# Recognition of a ginger cysteine proteinase inhibitor by a minibinder

The target was the cysteine proteinase inhibitor of Zingiber officinale.

Target sequence: MNALLEITRVVKAREQVVAGTLYHLTVEAVEGGEKKLYEAKVWVKPWLNFKQVEEFKHVGEQGKSSVNS

Starting minibinder: NEKMRVRLIIEKNRLELIIEADGFPVTIVAEGVSEEEKEETKRILLEKFEKKKKFYEENPSMTFSQVVLKVILMEILGLQ

Computed backbone of the complex, before any changes:
């Protein structure tokens, strides 16, 4: 099963310079026609074409939400 | 112009750059920075700032938060 998640805006952004960049993001995304908030940590080392999602979790504006798909 | 505010904070083992425009702040931080690493680390932080600033100036219809999202997504996807 494939769920389409469309990020529509960034609510909070912090970048941490390490070996590469560790992004700490709070983003709003549309999933199944609903706007949901997610917290994400993404580590990028561009010289290695390396990308790793360290964390991606639904935090919700109205509390816990179920996936509708 | 006065549309963008930037502050660079240099501490003993830490550099922090805070960018604010349109009421949206972005913090870029480096922790555990040795004295030998400070100049290169400062260059890296300023490079990240200049990239966002350039994109913001080139896209006057976009808010700063929209700029930040696009720039970060391009970096994550390897388009820059």
């Amino acid at each position: 099963m494939n769920a389409l998640l469309e990020i529509t805006r960034v609510v909070k952004a912090r970048e941490q310079v390490v070996a590469g960049t560790l992004y700490h993001l709070t983003v709003e995304a549309v999933e199944g026609g609903e706007k949901k908030l997610y917290e994400a940590k993404v580590w990028v080392k561009p010289w290695l074409n390396f990308k790793q999602v360290e964390e991606f979790k639904h935090v919700g504006e109205q509390g816990k939400s179920s996936v509708n798909s | 112009n006065e549309k963008m505010r930037v502050r660079l904070i240099i501490e003993k083992n830490r550099l922090e750059l805070i960018i604010e425009a349109d009421g949206f702040p972005v913090t870029i931080v480096a922790e555990g920075v040795s004295e030998e690493e400070k100049e290169e680390t400062k260059r890296i932080l300023l490079e990240k700032f200049e990239k966002k600033k350039k994109f913001y100036e080139e896209n006057p219809s976009m808010t700063f938060s929209q700029v930040v999202l696009k720039v970060i997504l391009m970096e994550i996807l390897g388009l820059q």

All structures and effects on binding were predicted by computer, not measured.

## The second helix and the pairing strand

Applied to the starting sequence, which served as the first reference, L69I strongly disfavored predicted binding. In the binder's second helix, L69 had rested against target I7, R9 and V10, but the isoleucine design could not be placed reliably. Branching closer to the backbone may have spoiled the fit, even though the side chain stayed hydrophobic. The replacement was dropped.

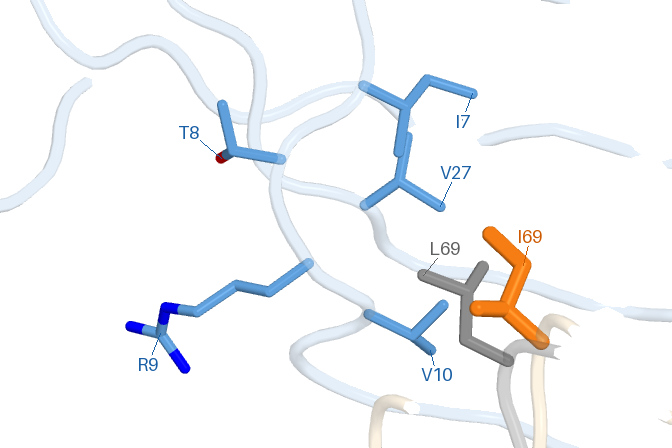
L69I beside target I7, T8, R9, V10 and V27, with the old side chain gray, the new one orange and target residues blue. Here and below, any dashes link polar atoms that lie close in one sampled model; the description keeps to bonds found in a majority of the models.

V26Q with I76E was a large loss for predicted binding and left no dependable model of the complex. Binder V26, in the third strand, had only grazed target A13 and E15, whereas I76, in the second helix, had covered target Y23, V42 and V44. A charge against that nonpolar patch was a plausible cause, though neither replacement was tested alone.

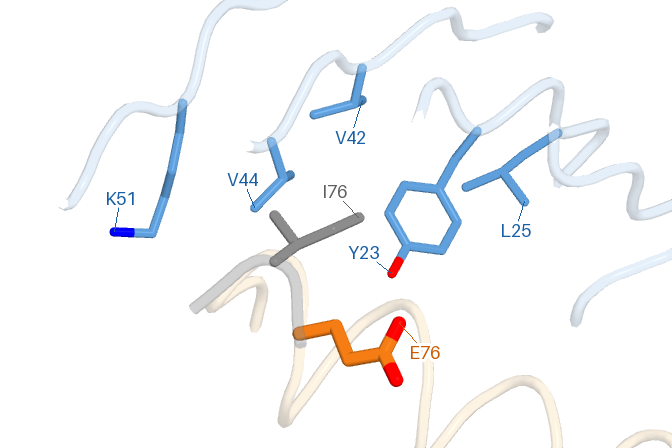
I76E, overlaid on the reference pose, near target Y23, V42 and V44.

Relative to the reference, V26N made the modelled interaction weaker. Asparagine turned valine's slight contacts into hydrogen bonds with target E15 and the backbone of A13, and binder I72 gained contact with E15. These additions did not explain the loss; perhaps they failed to repay the cost of stripping water from an amide.

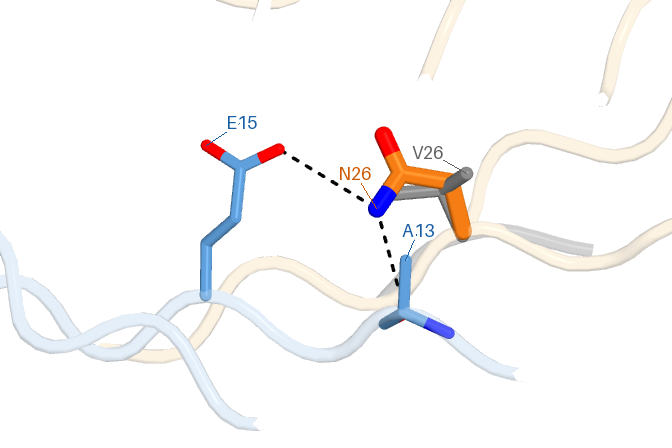
V26N beside target A13 and E15.

With F24D and V26R, predicted binding suffered severely. Binder F24, also in the third strand, had lain against target V10, V11 and K12, and the new design found no convincing position. Exchanging that broad ring for a small acid probably removed useful packing, although arginine at position 26 may have shared the blame.

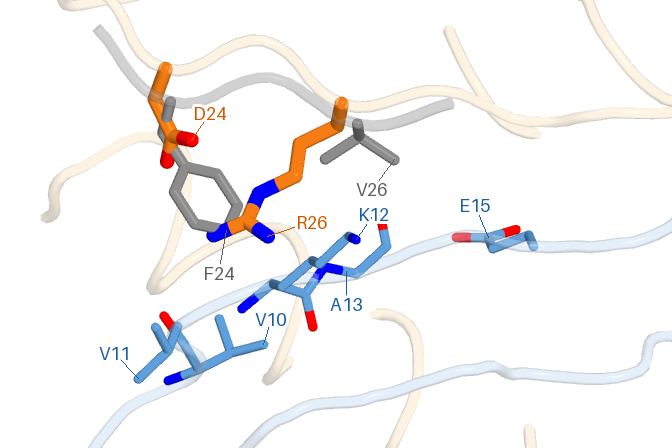
F24D and V26R, overlaid on the reference pose, with target V10, V11, K12, A13 and E15.

When the binder took on V29A and I72E, its engagement was predicted to be greatly impaired. V29 had formed backbone hydrogen bonds with target E15 and V17 and touched Q16, while I72 had met target Y23 and L25. No reliable arrangement remained. Alanine favors strands less than valine does, and glutamate is costly to bury, so either could have been responsible.

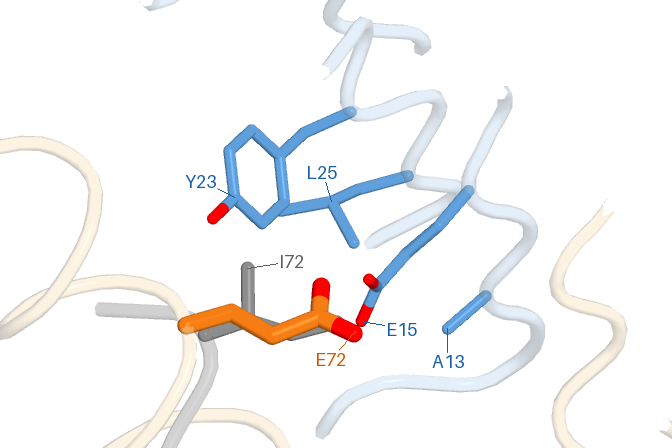
I72E among target A13, E15, Y23 and L25.

Applied to the reference, R14M and A30L heavily disfavored computed binding. The binder's R14, in its second strand, had stood near the target's own R14, and binder A30 had just reached target V17. Removing a repulsion should in principle have helped, which cast suspicion on leucine's bulk, but the complex was too uncertain to show this.

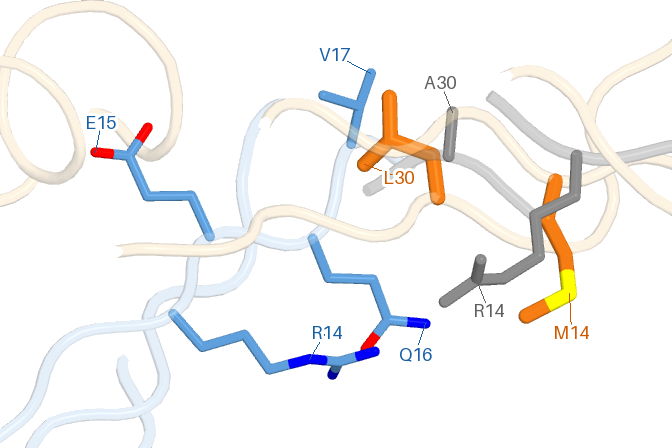
A30L and R14M, overlaid on the reference pose, with target R14, E15, Q16 and V17.

I28H with E31A was roughly binding-neutral in the prediction. In the third strand, histidine leaned on target E15 as isoleucine had, and alanine gave up only marginal contacts with target R14 and Q16. Binder V68 gained packing against target V10, possibly offsetting what binder V29 and L45 lost against target Q16 and V17. Neither replacement was kept.

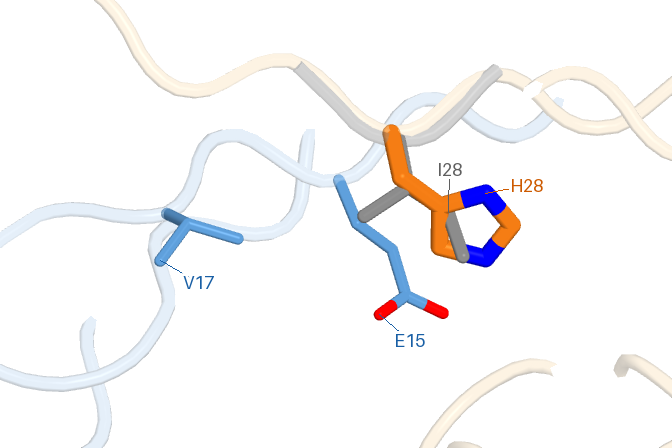
I28H beside target E15 and V17.

## The surface around target Y23 and the neighboring strand

Relative to the reference, still the starting sequence, I76V made the predicted interaction weaker. Valine retained contact with target Y23 and V42 but no longer packed against V44. This small deletion suggested that the patch rewarded isoleucine's reach as well as its hydrophobicity.

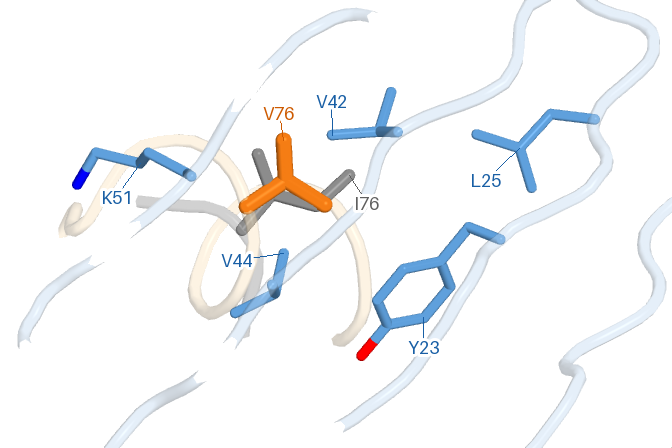
I76V facing target Y23, V42 and V44.

With F24Q and L77F, modelled binding suffered badly, and the binder's placement became uncertain. Glutamine removed the ring that had covered target V10, V11 and K12, while phenylalanine enlarged a second-helix residue that had scarcely met target K51. The result again hinted that F24 mattered, without isolating it.

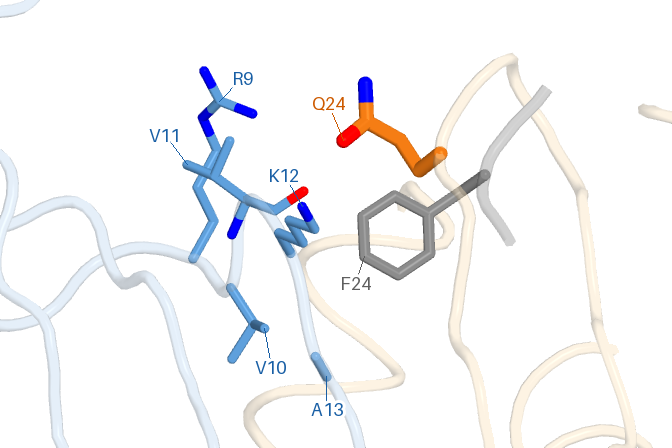
F24Q beside target V10, V11 and K12.

Once the binder carried A30Y and E75M, its expected engagement was severely impaired. E75, in the second helix, had packed against target Y23 and hydrogen-bonded to it, despite lying near the like-charged target E15. Methionine was ill suited to that bond, and tyrosine may have crowded target V17, but no trustworthy structure distinguished these explanations.

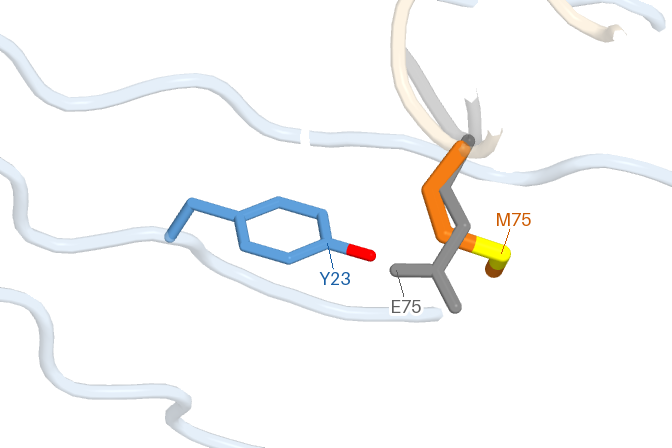
E75M beside target Y23.

Applied to the reference, R14W and I76V disfavored predicted binding. Tryptophan removed the repulsion with target R14 but made no lasting contact, and valine only brushed target V42, V44 and K51. Binder T27 gained packing against target R14, and binder E31 a hydrogen bond to target Q16, without rescuing the design. The loss agreed with that from I76V alone.

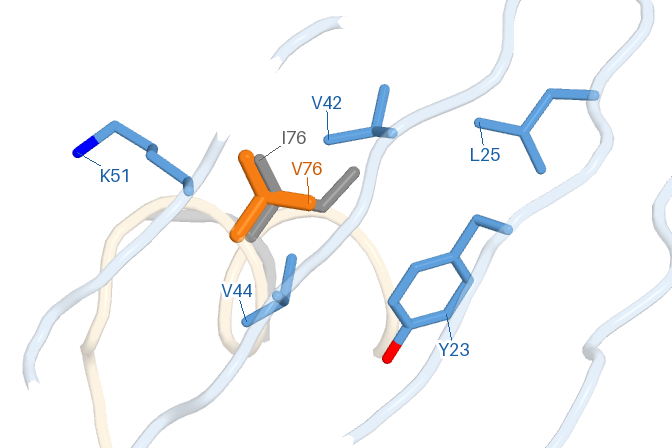
I76V with target Y23, L25, V42, V44 and K51.

A30F with I76Q was a large computed loss for binding, with no well-defined complex. It put a large ring where alanine had skimmed target V17, and a polar amide where isoleucine had covered target Y23, V42 and V44. Crowding and lost hydrophobic contact were both plausible.

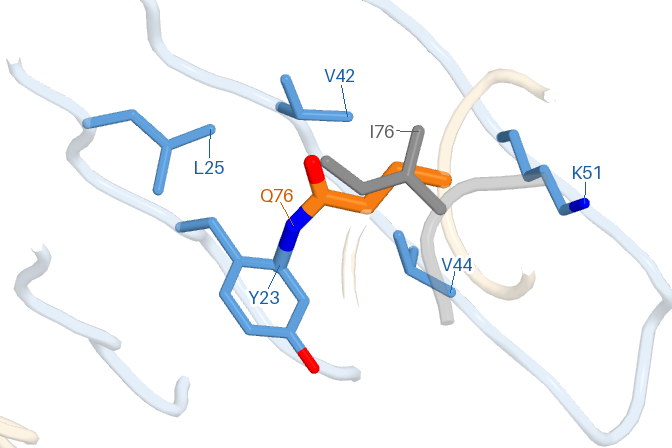
I76Q near target Y23, V42 and V44.

Relative to the reference, I28R and E75N made the predicted interaction much weaker. Binder I28 had lain against target E15, and E75 against target Y23. Arginine might have paired with the acid, yet no credible bound arrangement emerged. Binder K48 and K52 already formed salt bridges with E15, so another positive charge may have been unwelcome.

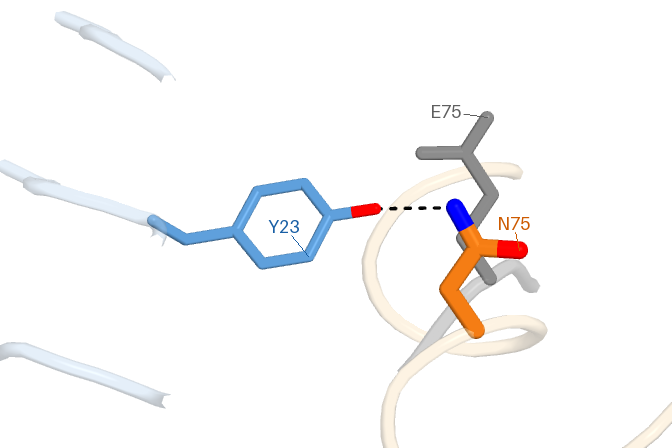
E75N beside target Y23.

With T27Y and E75V, computed binding suffered, and the new contacts could not be established. Binder T27 had paired through its backbone with target E15, a bond that tyrosine could in principle have kept. Valine, however, could not reproduce E75's hydrogen bond to target Y23 and suits helices poorly, which may have contributed.

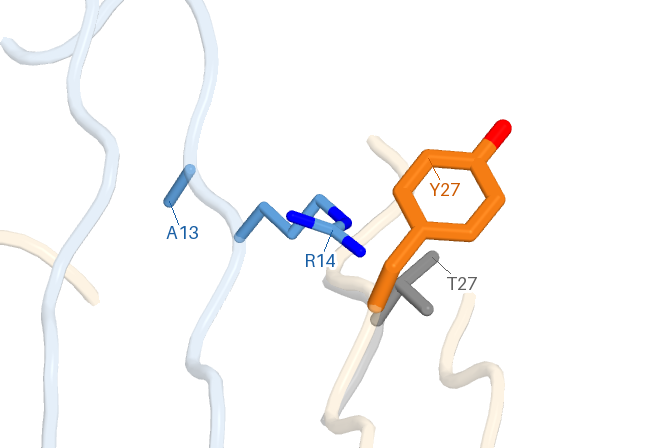
T27Y near target A13 and R14.

## Along the second helix

When the binder took on S65R, its engagement was predicted to be enhanced. Serine had hardly reached target V10, whereas arginine lay along target R9 and V10 and hydrogen-bonded to the V10 backbone. Its long stem and polar tip apparently outweighed the repulsion from R9. This design replaced the starting sequence as the reference.

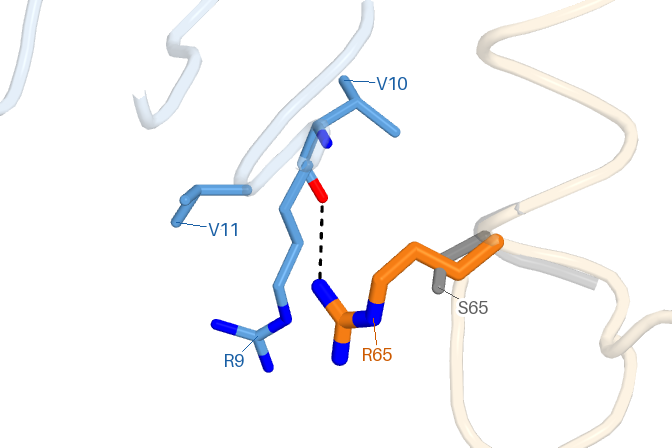
S65R beside target R9, V10 and V11.

Applied to this new reference, E31D and I76R strongly disfavored modelled binding and left the binder's position unresolved. E31 had made only glancing contact with target R14, so the likelier cause was the charge replacing I76 against target Y23, V42 and V44. Both replacements were discarded.

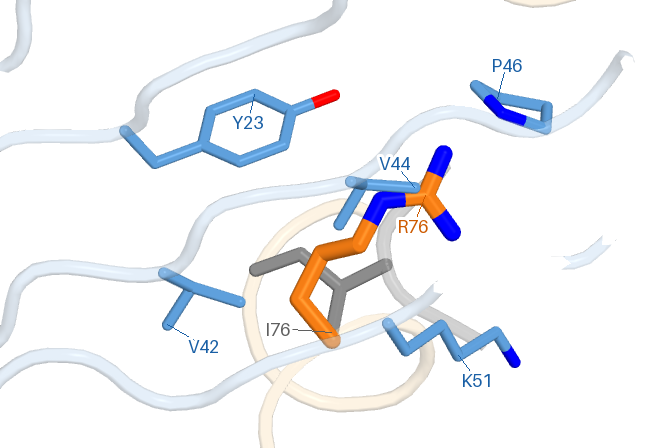
I76R near target Y23, V42, V44, P46 and K51.

L69F was essentially neutral for predicted binding and was not retained. Phenylalanine kept leucine's contacts with target I7, R9 and V10, although binder R65 lost its packing against R9. Set beside L69I, made before R65 was present, this suggested that the site tolerated extra volume better than branching next to the backbone.

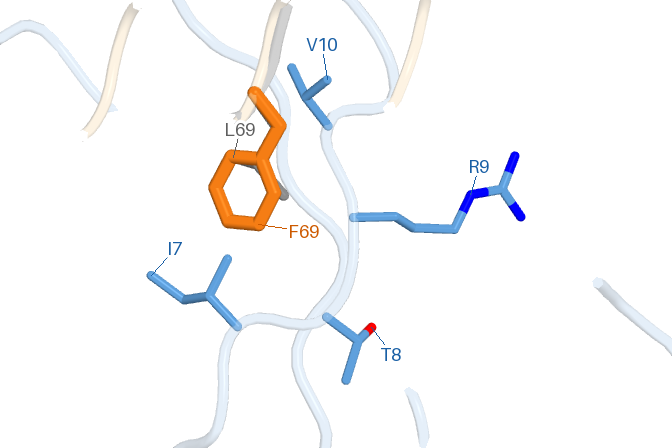
L69F against target I7, T8, R9 and V10.

## Around target A13, R14 and E15

Relative to the reference, V26L and E75N made the predicted interaction stronger. Leucine packed against target A13, which valine had only approached. Asparagine gave up packing against target Y23 but kept the hydrogen bond and removed the negative charge near target E15. Binder L45 also lost contact with target V17. Neither replacement could be credited alone, but the result suggested that I28R had driven the earlier loss involving E75N. Both joined S65R in the reference.

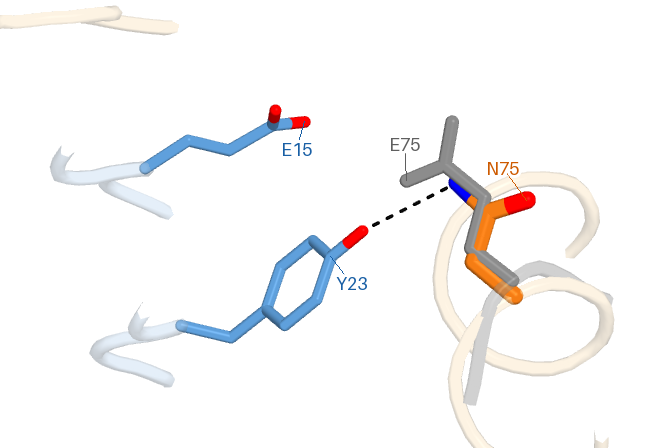
E75N with target E15 and Y23.

With T27E and A30G, predicted binding improved, and both were kept. Glutamate preserved threonine's backbone bond to target E15 and its packing against target R14, and added a salt bridge to that arginine. Glycine, like alanine, merely skimmed target V17. The charge pair was the more evident explanation, although glycine's share was not separated.

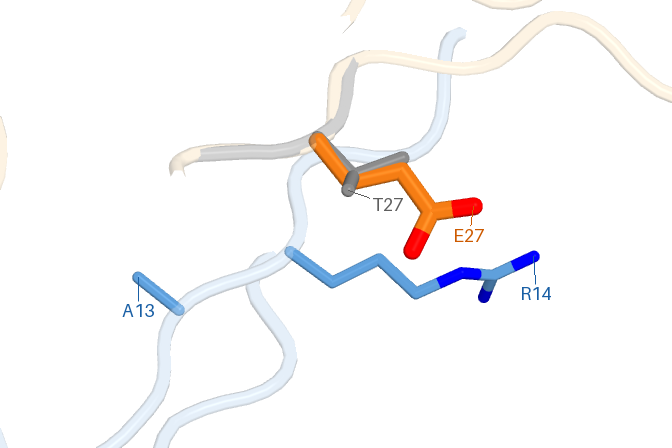
T27E beside target A13 and R14.

## The whole interface

The best design combined V26L, T27E, A30G, S65R and E75N. It was predicted to bind far better than the starting minibinder, and its interface was modelled with confidence.

Final sequence: NEKMRVRLIIEKNRLELIIEADGFPLEIVGEGVSEEEKEETKRILLEKFEKKKKFYEENPSMTFRQVVLKVILMNILGLQ

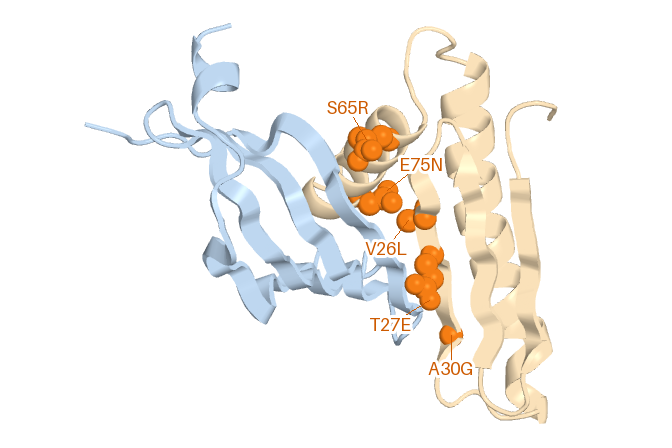
The final complex, with the target pale blue, the binder pale orange and side chains that differ from the start as orange spheres.

The predictions favored a binder whose third strand paired, through the backbone of residues 27 and 29, with target E15 and V17. Complementary charges flanked this pairing: binder E27 and E31 met target R14, and binder K48 and K52 met target E15. Hydrophobic packing came from binder F24 on target V10 to K12, leucine at 26 on target A13, I44 on target V17, leucine or phenylalanine at 69 on target I7, R9 and V10, and isoleucines at 72 and 76 around target Y23. Arginine suited binder position 65, and a neutral hydrogen-bonding side chain suited 75, at least alongside L26.

On the binder, the predictions argued against isoleucine at 69, asparagine at 26 and a shorter side chain at 76. On the less direct evidence of paired replacements, they also disfavored polar or charged residues at 24, 72 and 76, bulk at 30, arginine at 28 and nonpolar residues at 75.